Student: One glutamate stands out in this site, on a target helix facing a nanobody's CDR2 loop. The target is small ribosomal subunit protein bS6 from Eubacteriales.

Its sequence is: MNKYELVYVLSTTQGDEAVAAASEKVQALVASKGTVTNVEEWGRRKLAYEIRDEKEGFYVVVNFEAAADAPYEIDRILKINEDVLRYLLIRKDN

The starting nanobody is: DVQLVESGGGLVQPGGSLRLSCAASESISSINILAWYRQGPGEQRELVAVIFKRGATVYADSVKGRFTISRDNAKNMVYLLMSNLRPEDTAVYYCNRYNGEPWGQGTQVTVSS

In silico complex, binder last:
Amino acid sequence: MNKYELVYVLSTTQGDEAVAAASEKVQALVASKGTVTNVEEWGRRKLAYEIRDEKEGFYVVVNFEAAADAPYEIDRILKINEDVLRYLLIRKDN
Amino acid sequence: DVQLVESGGGLVQPGGSLRLSCAASESISSINILAWYRQGPGEQRELVAVIFKRGATVYADSVKGRFTISRDNAKNMVYLLMSNLRPEDTAVYYCNRYNGEPWGQGTQVTVSS
């Protein structure tokens, strides 16, 4: 089992409830492939540049533990999620 | 903090159904992730299902298609509907926050002829 951190940025154009629902789906994806150990919502933030004509995003950080193949599956699914503006998945050791 | 009390266990035949209930001592509307776990004889406690605040769910592979977790925030209840039960589902079932402590007494489910 390895430790990972996923940072994802959600589109905010559909309102607060849609953002929360989209975040839940990402967290459920992570929980289906590993064990979620922490979730931090950093909230709405201005983007350094526009992504798909959006100037703001909703930032969430999820820490989790999973087998080595889980990041590949998570990456594959996140690439096609229209609510996710960007994401970064990092392996964390020590 | 919040106390969660399991009930609804019992003896059922293979192929049968049973609904477990979990009553919370405080409001669960703000709790992001609630879960059912189980511990079979001589086994470690394992995650069975989770339900998120807004209804997203995750199931262990061994119970997918047979078990349904639900939550009723107005009644402060979490449920586990178990269908097509197998002897391997025999366990003490626990309700908790995802990765939470402490554990309650659980409710025994026994699937036997």

How do they meet?

Tutor: That glutamate is E24, counting sequentially along each chain rather than by an antibody scheme. The binder's CDR2 backbone, from K53 through A56, hydrogen bonds to it, while binder F52, R54 and V58 lie against the same helix. In CDR3, Y98 and N99 reach a target strand at V36. All structures and outcomes here come from computation, not from experiment.

Student: Each round mutates the running best binder. What does R54->M/Y98->G do?

Tutor: It comes out far behind in the prediction. Binder R54 forms a salt bridge with target E17, and binder Y98 hydrogen bonds to the backbone of target V36. Methionine has no charge and glycine no side chain, and the variant has no reliable placement. Either loss could be responsible.

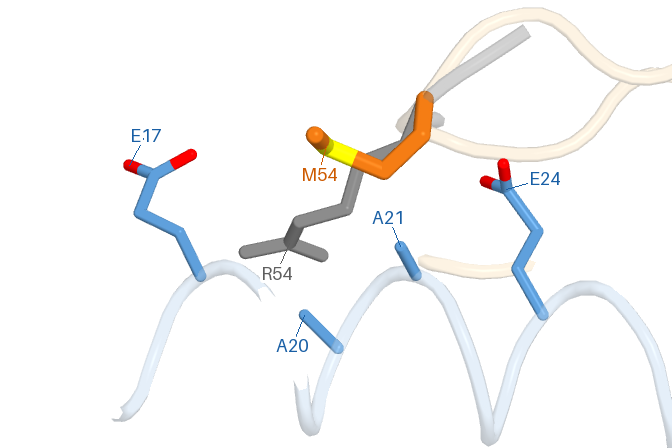
Binder R54->M near target E17, A20, A21 and E24, with the old side chain gray, the new one orange and target residues blue. Only one of the repeated predictions is pictured each time, with dashes for its possible hydrogen bonds; the text counts only contacts that most of the models share.

Student: What about F52->Y/Y98->H?

Tutor: That pair is far inferior by the score. Binder F52 rests on target E24, Q27 and A28. Tyrosine adds a hydroxyl there, while histidine shortens the reach toward target V36. Both remain aromatic, yet how this variant sits is uncertain.

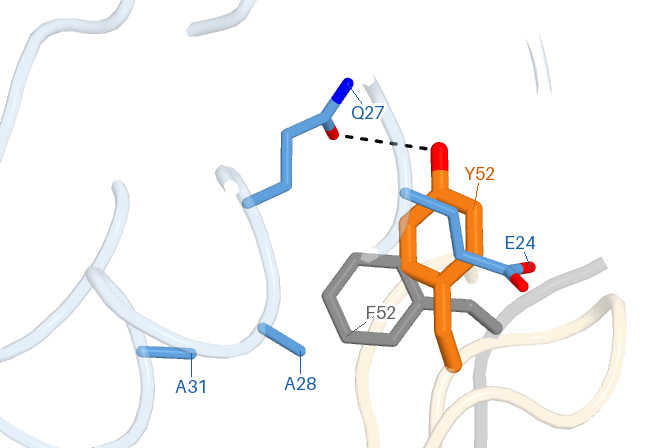
Binder F52->Y with target E24, Q27, A28 and A31.

Student: And A56->G alone?

Tutor: It falls far behind in the prediction. Binder A56 touches target E24 and hydrogen bonds to it through the backbone. Glycine yields no dependable arrangement, perhaps because losing the methyl group removes packing and loosens the loop.

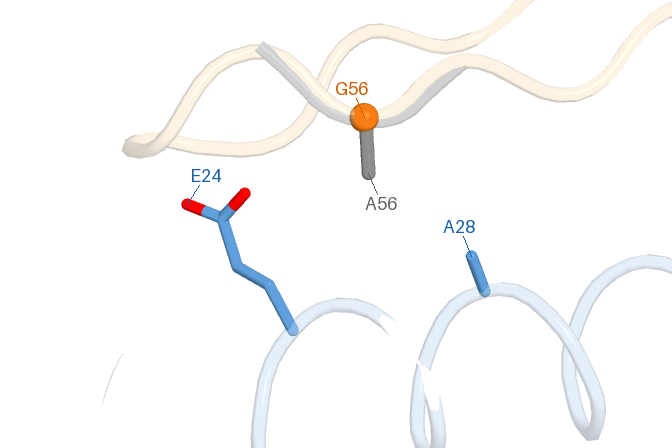
Binder A56->G, laid onto the earlier pose, with target E24 and A28.

Student: How does I33->L in CDR1 fare?

Tutor: By the score it is greatly inferior. Binder I33 only grazes target Q27, so the contacts do not explain why the leucine variant cannot be placed with confidence.

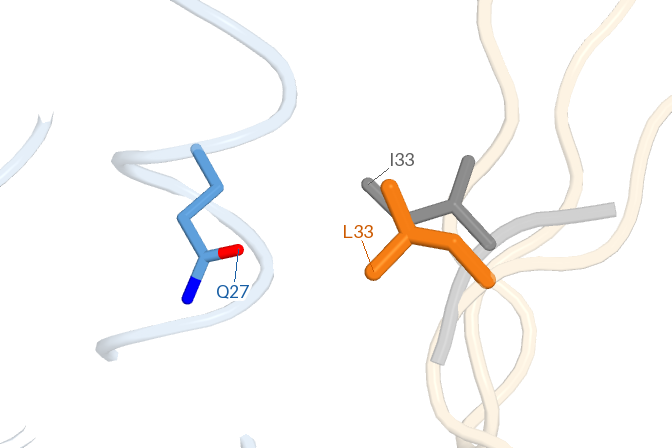
Binder I33->L beside target Q27.

Student: What happens with N99->W?

Tutor: The prediction puts it far behind. Binder N99 hydrogen bonds to the backbone of target V36, and with tryptophan no clear binding mode emerges. The broad, rigid ring may be hard to accommodate beside that strand.

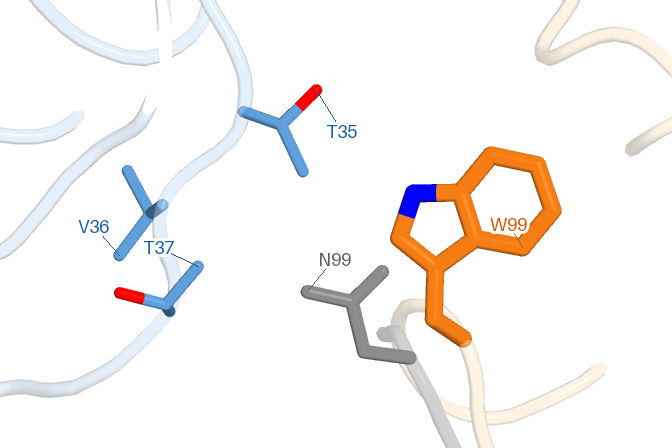
Binder N99->W with target T35, V36 and T37.

Student: What does F52->H give?

Tutor: A much inferior design by the score. Phenylalanine offers a nonpolar face to target A28 and the side chains of E24 and Q27. Histidine is smaller and more polar, so it probably covers that patch poorly, though its own contacts are unresolved.

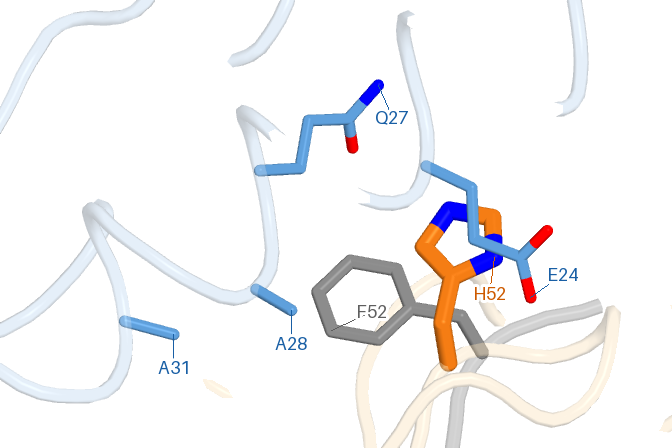
Binder F52->H with target E24, Q27, A28 and A31.

Student: How about Y98->D?

Tutor: It ends up far behind in the prediction. Tyrosine both leans on target V36 and bonds to its backbone. Aspartate is short and charged, and plausibly does neither job; the variant finds no settled position.

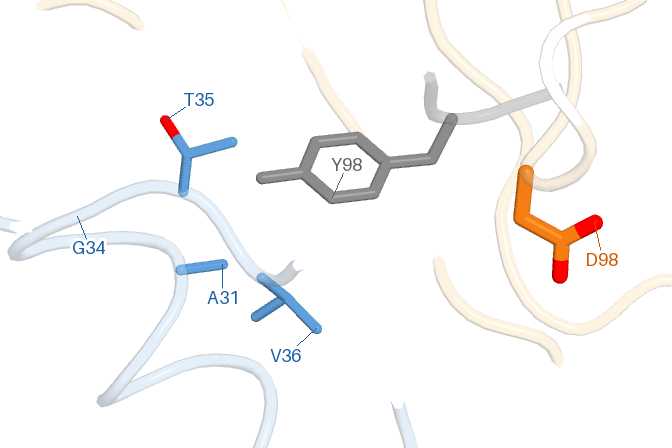
Binder Y98->D, laid onto the earlier pose, with target A31, G34, T35 and V36.

Student: And F52->N/R54->N?

Tutor: This is inferior by the score, by a wide margin. Small neutral amides replace the ring over target A28 and the charge paired with target E17. The modelled complex becomes unreliable, and the two effects cannot be separated.

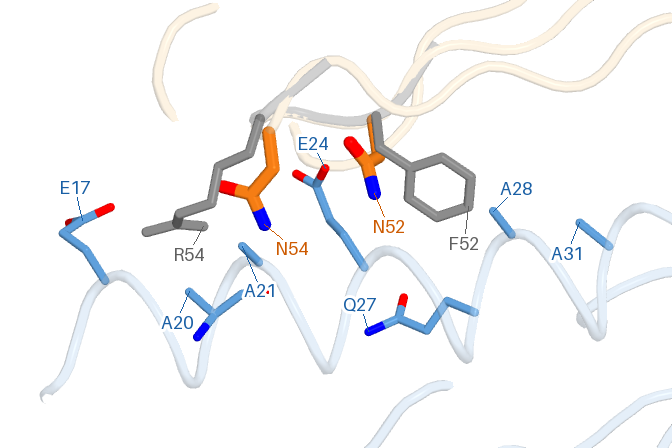
Binder F52->N/R54->N, laid onto the earlier pose, with target E17, A20, A21, E24, Q27, A28 and A31.

Student: What does Y98->H do by itself?

Tutor: It comes out behind in the prediction, though less severely than with F52->Y, which suggests that F52->Y carries its own cost. Histidine may be too short to reproduce tyrosine's bond to target V36, but its placement is too doubtful to tell.

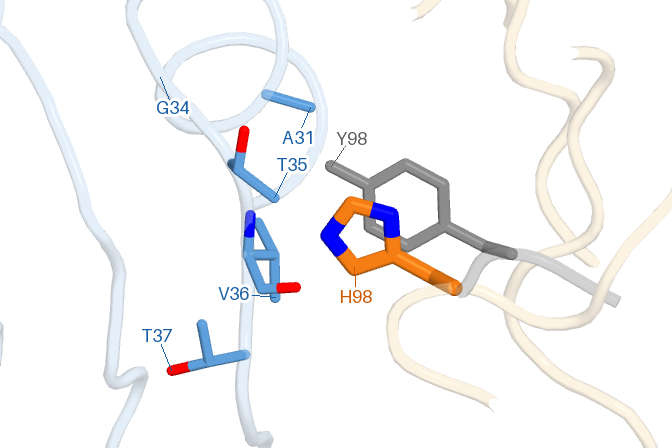
Binder Y98->H with target A31, G34, T35, V36 and T37.

Student: How does A56->L turn out?

Tutor: Far inferior by the score. Alanine sits close against target E24, where the binder's backbone makes its hydrogen bonds. Leucine leaves the docking uncertain, possibly because its branched bulk pushes the loop off the helix.

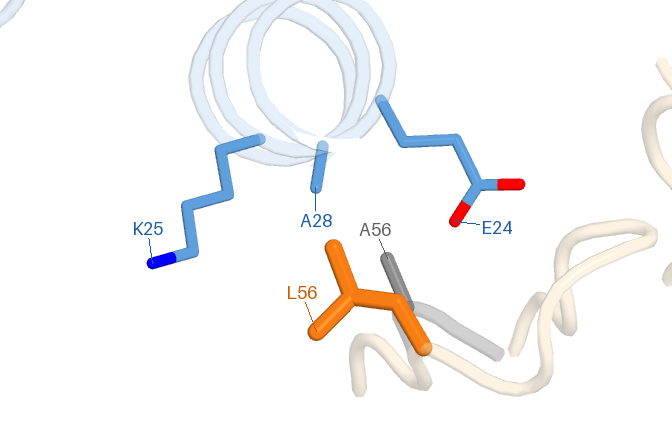
Binder A56->L with target E24, K25 and A28.

Student: What about R54->E/G100->S?

Tutor: The pair lands far behind in the prediction. Glutamate puts a negative charge where arginine meets target E17 and E24, so repulsion is plausible. Binder G100 has no consistent target contact, but serine could alter CDR3's shape. No trustworthy structure settles the matter.

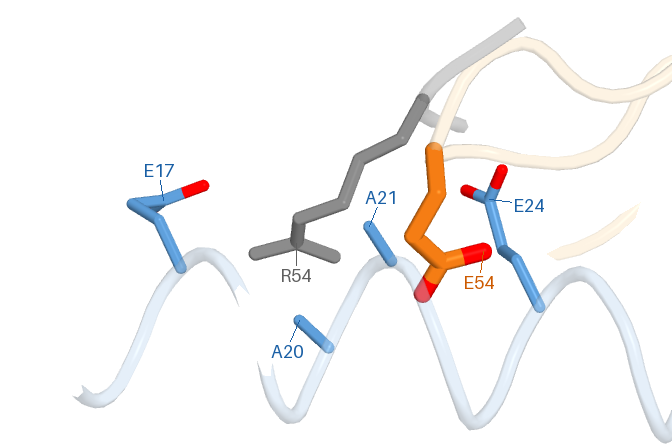
Binder R54->E, laid onto the earlier pose, with target E17, A20, A21 and E24.

Student: And F52->N/G55->L?

Tutor: By the score, that is much inferior. The ring against the target helix goes, and leucine replaces a glycine whose backbone bonds to target E24. Glycine may permit a turn that leucine resists, but the fit is undetermined and neither mutation is isolated.

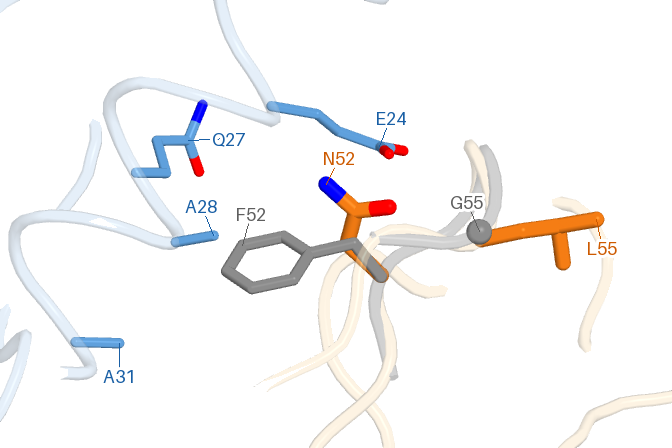
Binder F52->N/G55->L, laid onto the earlier pose, with target E24, Q27, A28 and A31.

Student: What comes of R54->N/A56->K?

Tutor: It trails far behind in the prediction. The arginine that pairs with target E17 is lost, and a long lysine replaces the alanine against target E24. Net charge is unchanged, yet no convincing complex forms, suggesting that positive charge somewhere on the loop is not enough.

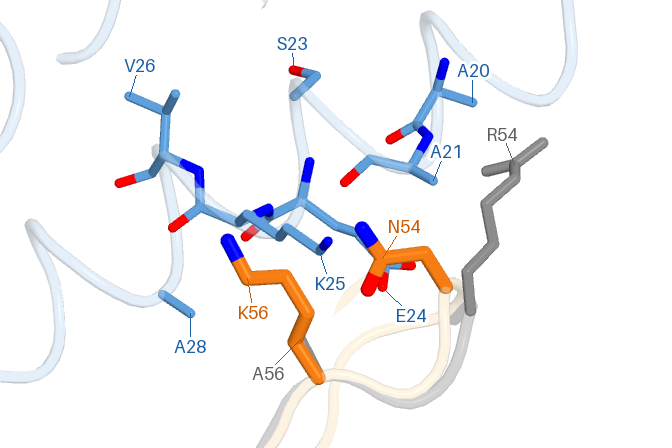
Binder R54->N/A56->K, laid onto the earlier pose, with target A20, A21, S23, E24, K25, V26 and A28.

Student: How does F52->W/V58->F do?

Tutor: It is heavily inferior by the score. Binder V58 nestles against target A28, A31 and S32, sharing A28 with binder F52. Enlarging both may overcrowd that face of the helix, although the new rings cannot be located reliably.

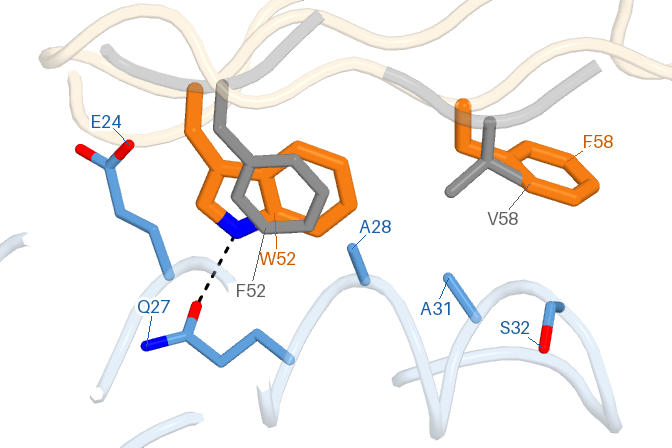
Binder F52->W/V58->F with target E24, Q27, A28, A31 and S32.

Student: And F52->V/Y98->F?

Tutor: That comes out a long way behind in the prediction. Valine offers the target helix less surface, and phenylalanine lacks the hydroxyl for bonding to target V36. Either could account for the variant's ill-defined position. The running best is still the starting design.

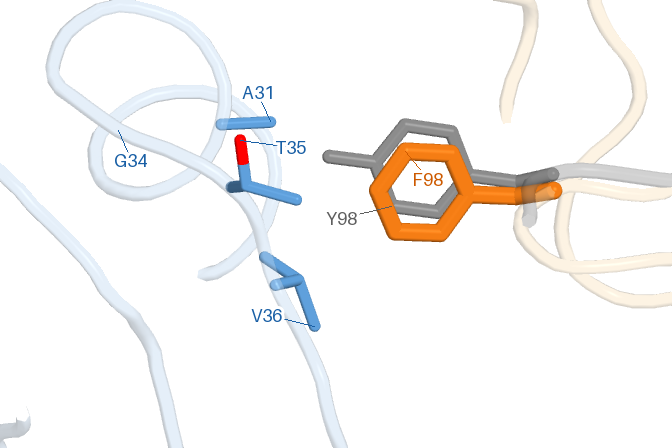
Binder Y98->F, laid onto the earlier pose, with target A31, G34, T35 and V36.

Student: What happens with A56->S?

Tutor: It is superior by the score and becomes the running best. Serine keeps alanine's backbone hydrogen bond and packing with target E24, and adds a side-chain hydrogen bond to it. A hydroxyl is a good donor for a carboxylate. Set beside glycine and leucine, serine seems large enough to make contact and small enough to fit.

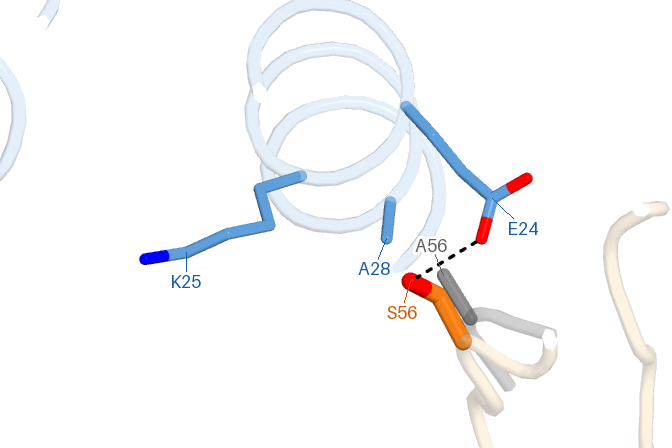
Binder A56->S with target E24, K25 and A28.

Student: With that carried forward, what does K53->Y/N99->R do?

Tutor: It comes out ahead in the prediction, and both mutations join the running best. Binder K53 only brushes target E24 in the serine design, whereas Y53 makes the backbone hydrogen bond seen at the start. Binder R99 gives up asparagine's bond to target V36 and lies against target T35 and T37. Its flexible chain may follow the strand better than tryptophan's ring, but neither mutation can take the credit alone.

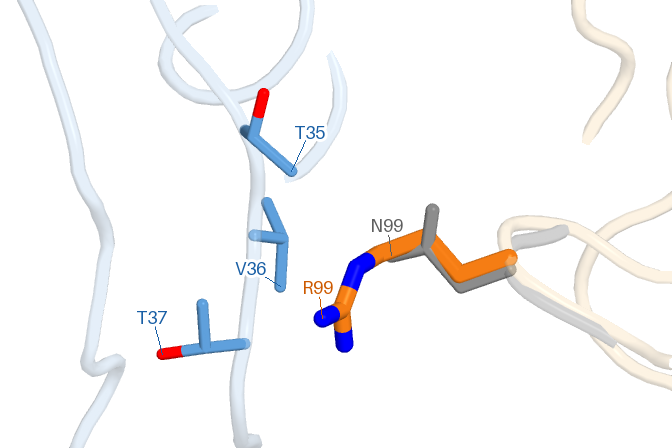
Binder N99->R with target T35, V36 and T37.

Student: And R54->D on that design?

Tutor: It is far inferior by the score and is dropped. Binder R54 stretches over target A20, A21 and E24 and pairs with E17. Aspartate gives no credible placement, probably because it is too short for that packing and brings negative charge to an acidic patch.

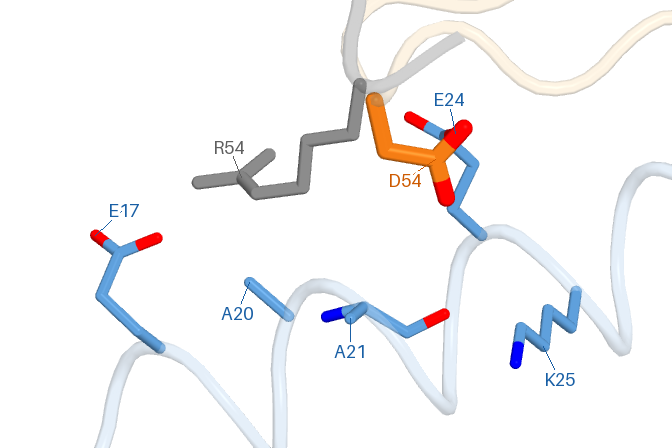
Binder R54->D, laid onto the earlier pose, with target E17, A20, A21, E24 and K25.

Student: Which design is best overall?

Tutor: The one carrying K53->Y/A56->S/N99->R. It is far superior to the start by the score, and its interface is predicted with confidence.

Its sequence is: DVQLVESGGGLVQPGGSLRLSCAASESISSINILAWYRQGPGEQRELVAVIFYRGSTVYADSVKGRFTISRDNAKNMVYLLMSNLRPEDTAVYYCNRYRGEPWGQGTQVTVSS

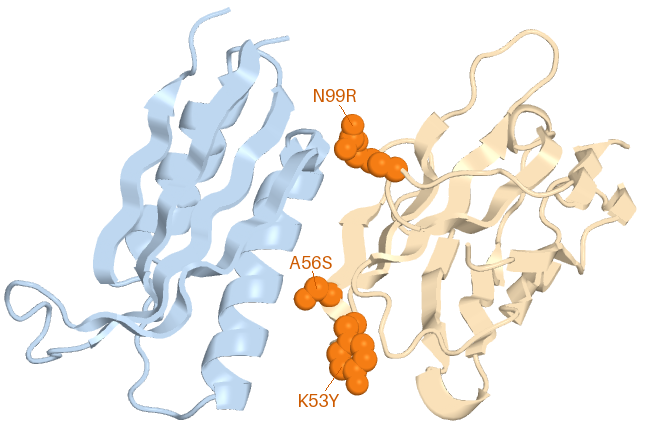
The whole final complex, with the target pale blue, the binder pale orange and the side chains changed from the start as orange spheres.

Student: So what does this target want from a binder?

Tutor: The predictions favor a CDR2 whose backbone, from 53 through 56, hydrogen bonds to target E24, with glycine retained at 55 and a small hydrogen bond donor, serine, at 56. Along the helix, they favor the long, positive binder R54 for target E17, the nonpolar ring of binder F52 and the compact binder V58. At the strand, they favor binder Y98, with both ring and hydroxyl for target V36. Binder Y53 and R99 are supported only as a pair, and binder G55 and V58 are changed only alongside F52, so those preferences are less certain.

On the binder, the predictions argue against acidic residues at 54, glycine or bulk at 56, polar replacements at 52, shorter side chains at 98 and tryptophan at 99. They also favor keeping I33 over leucine, despite how little of the target it touches.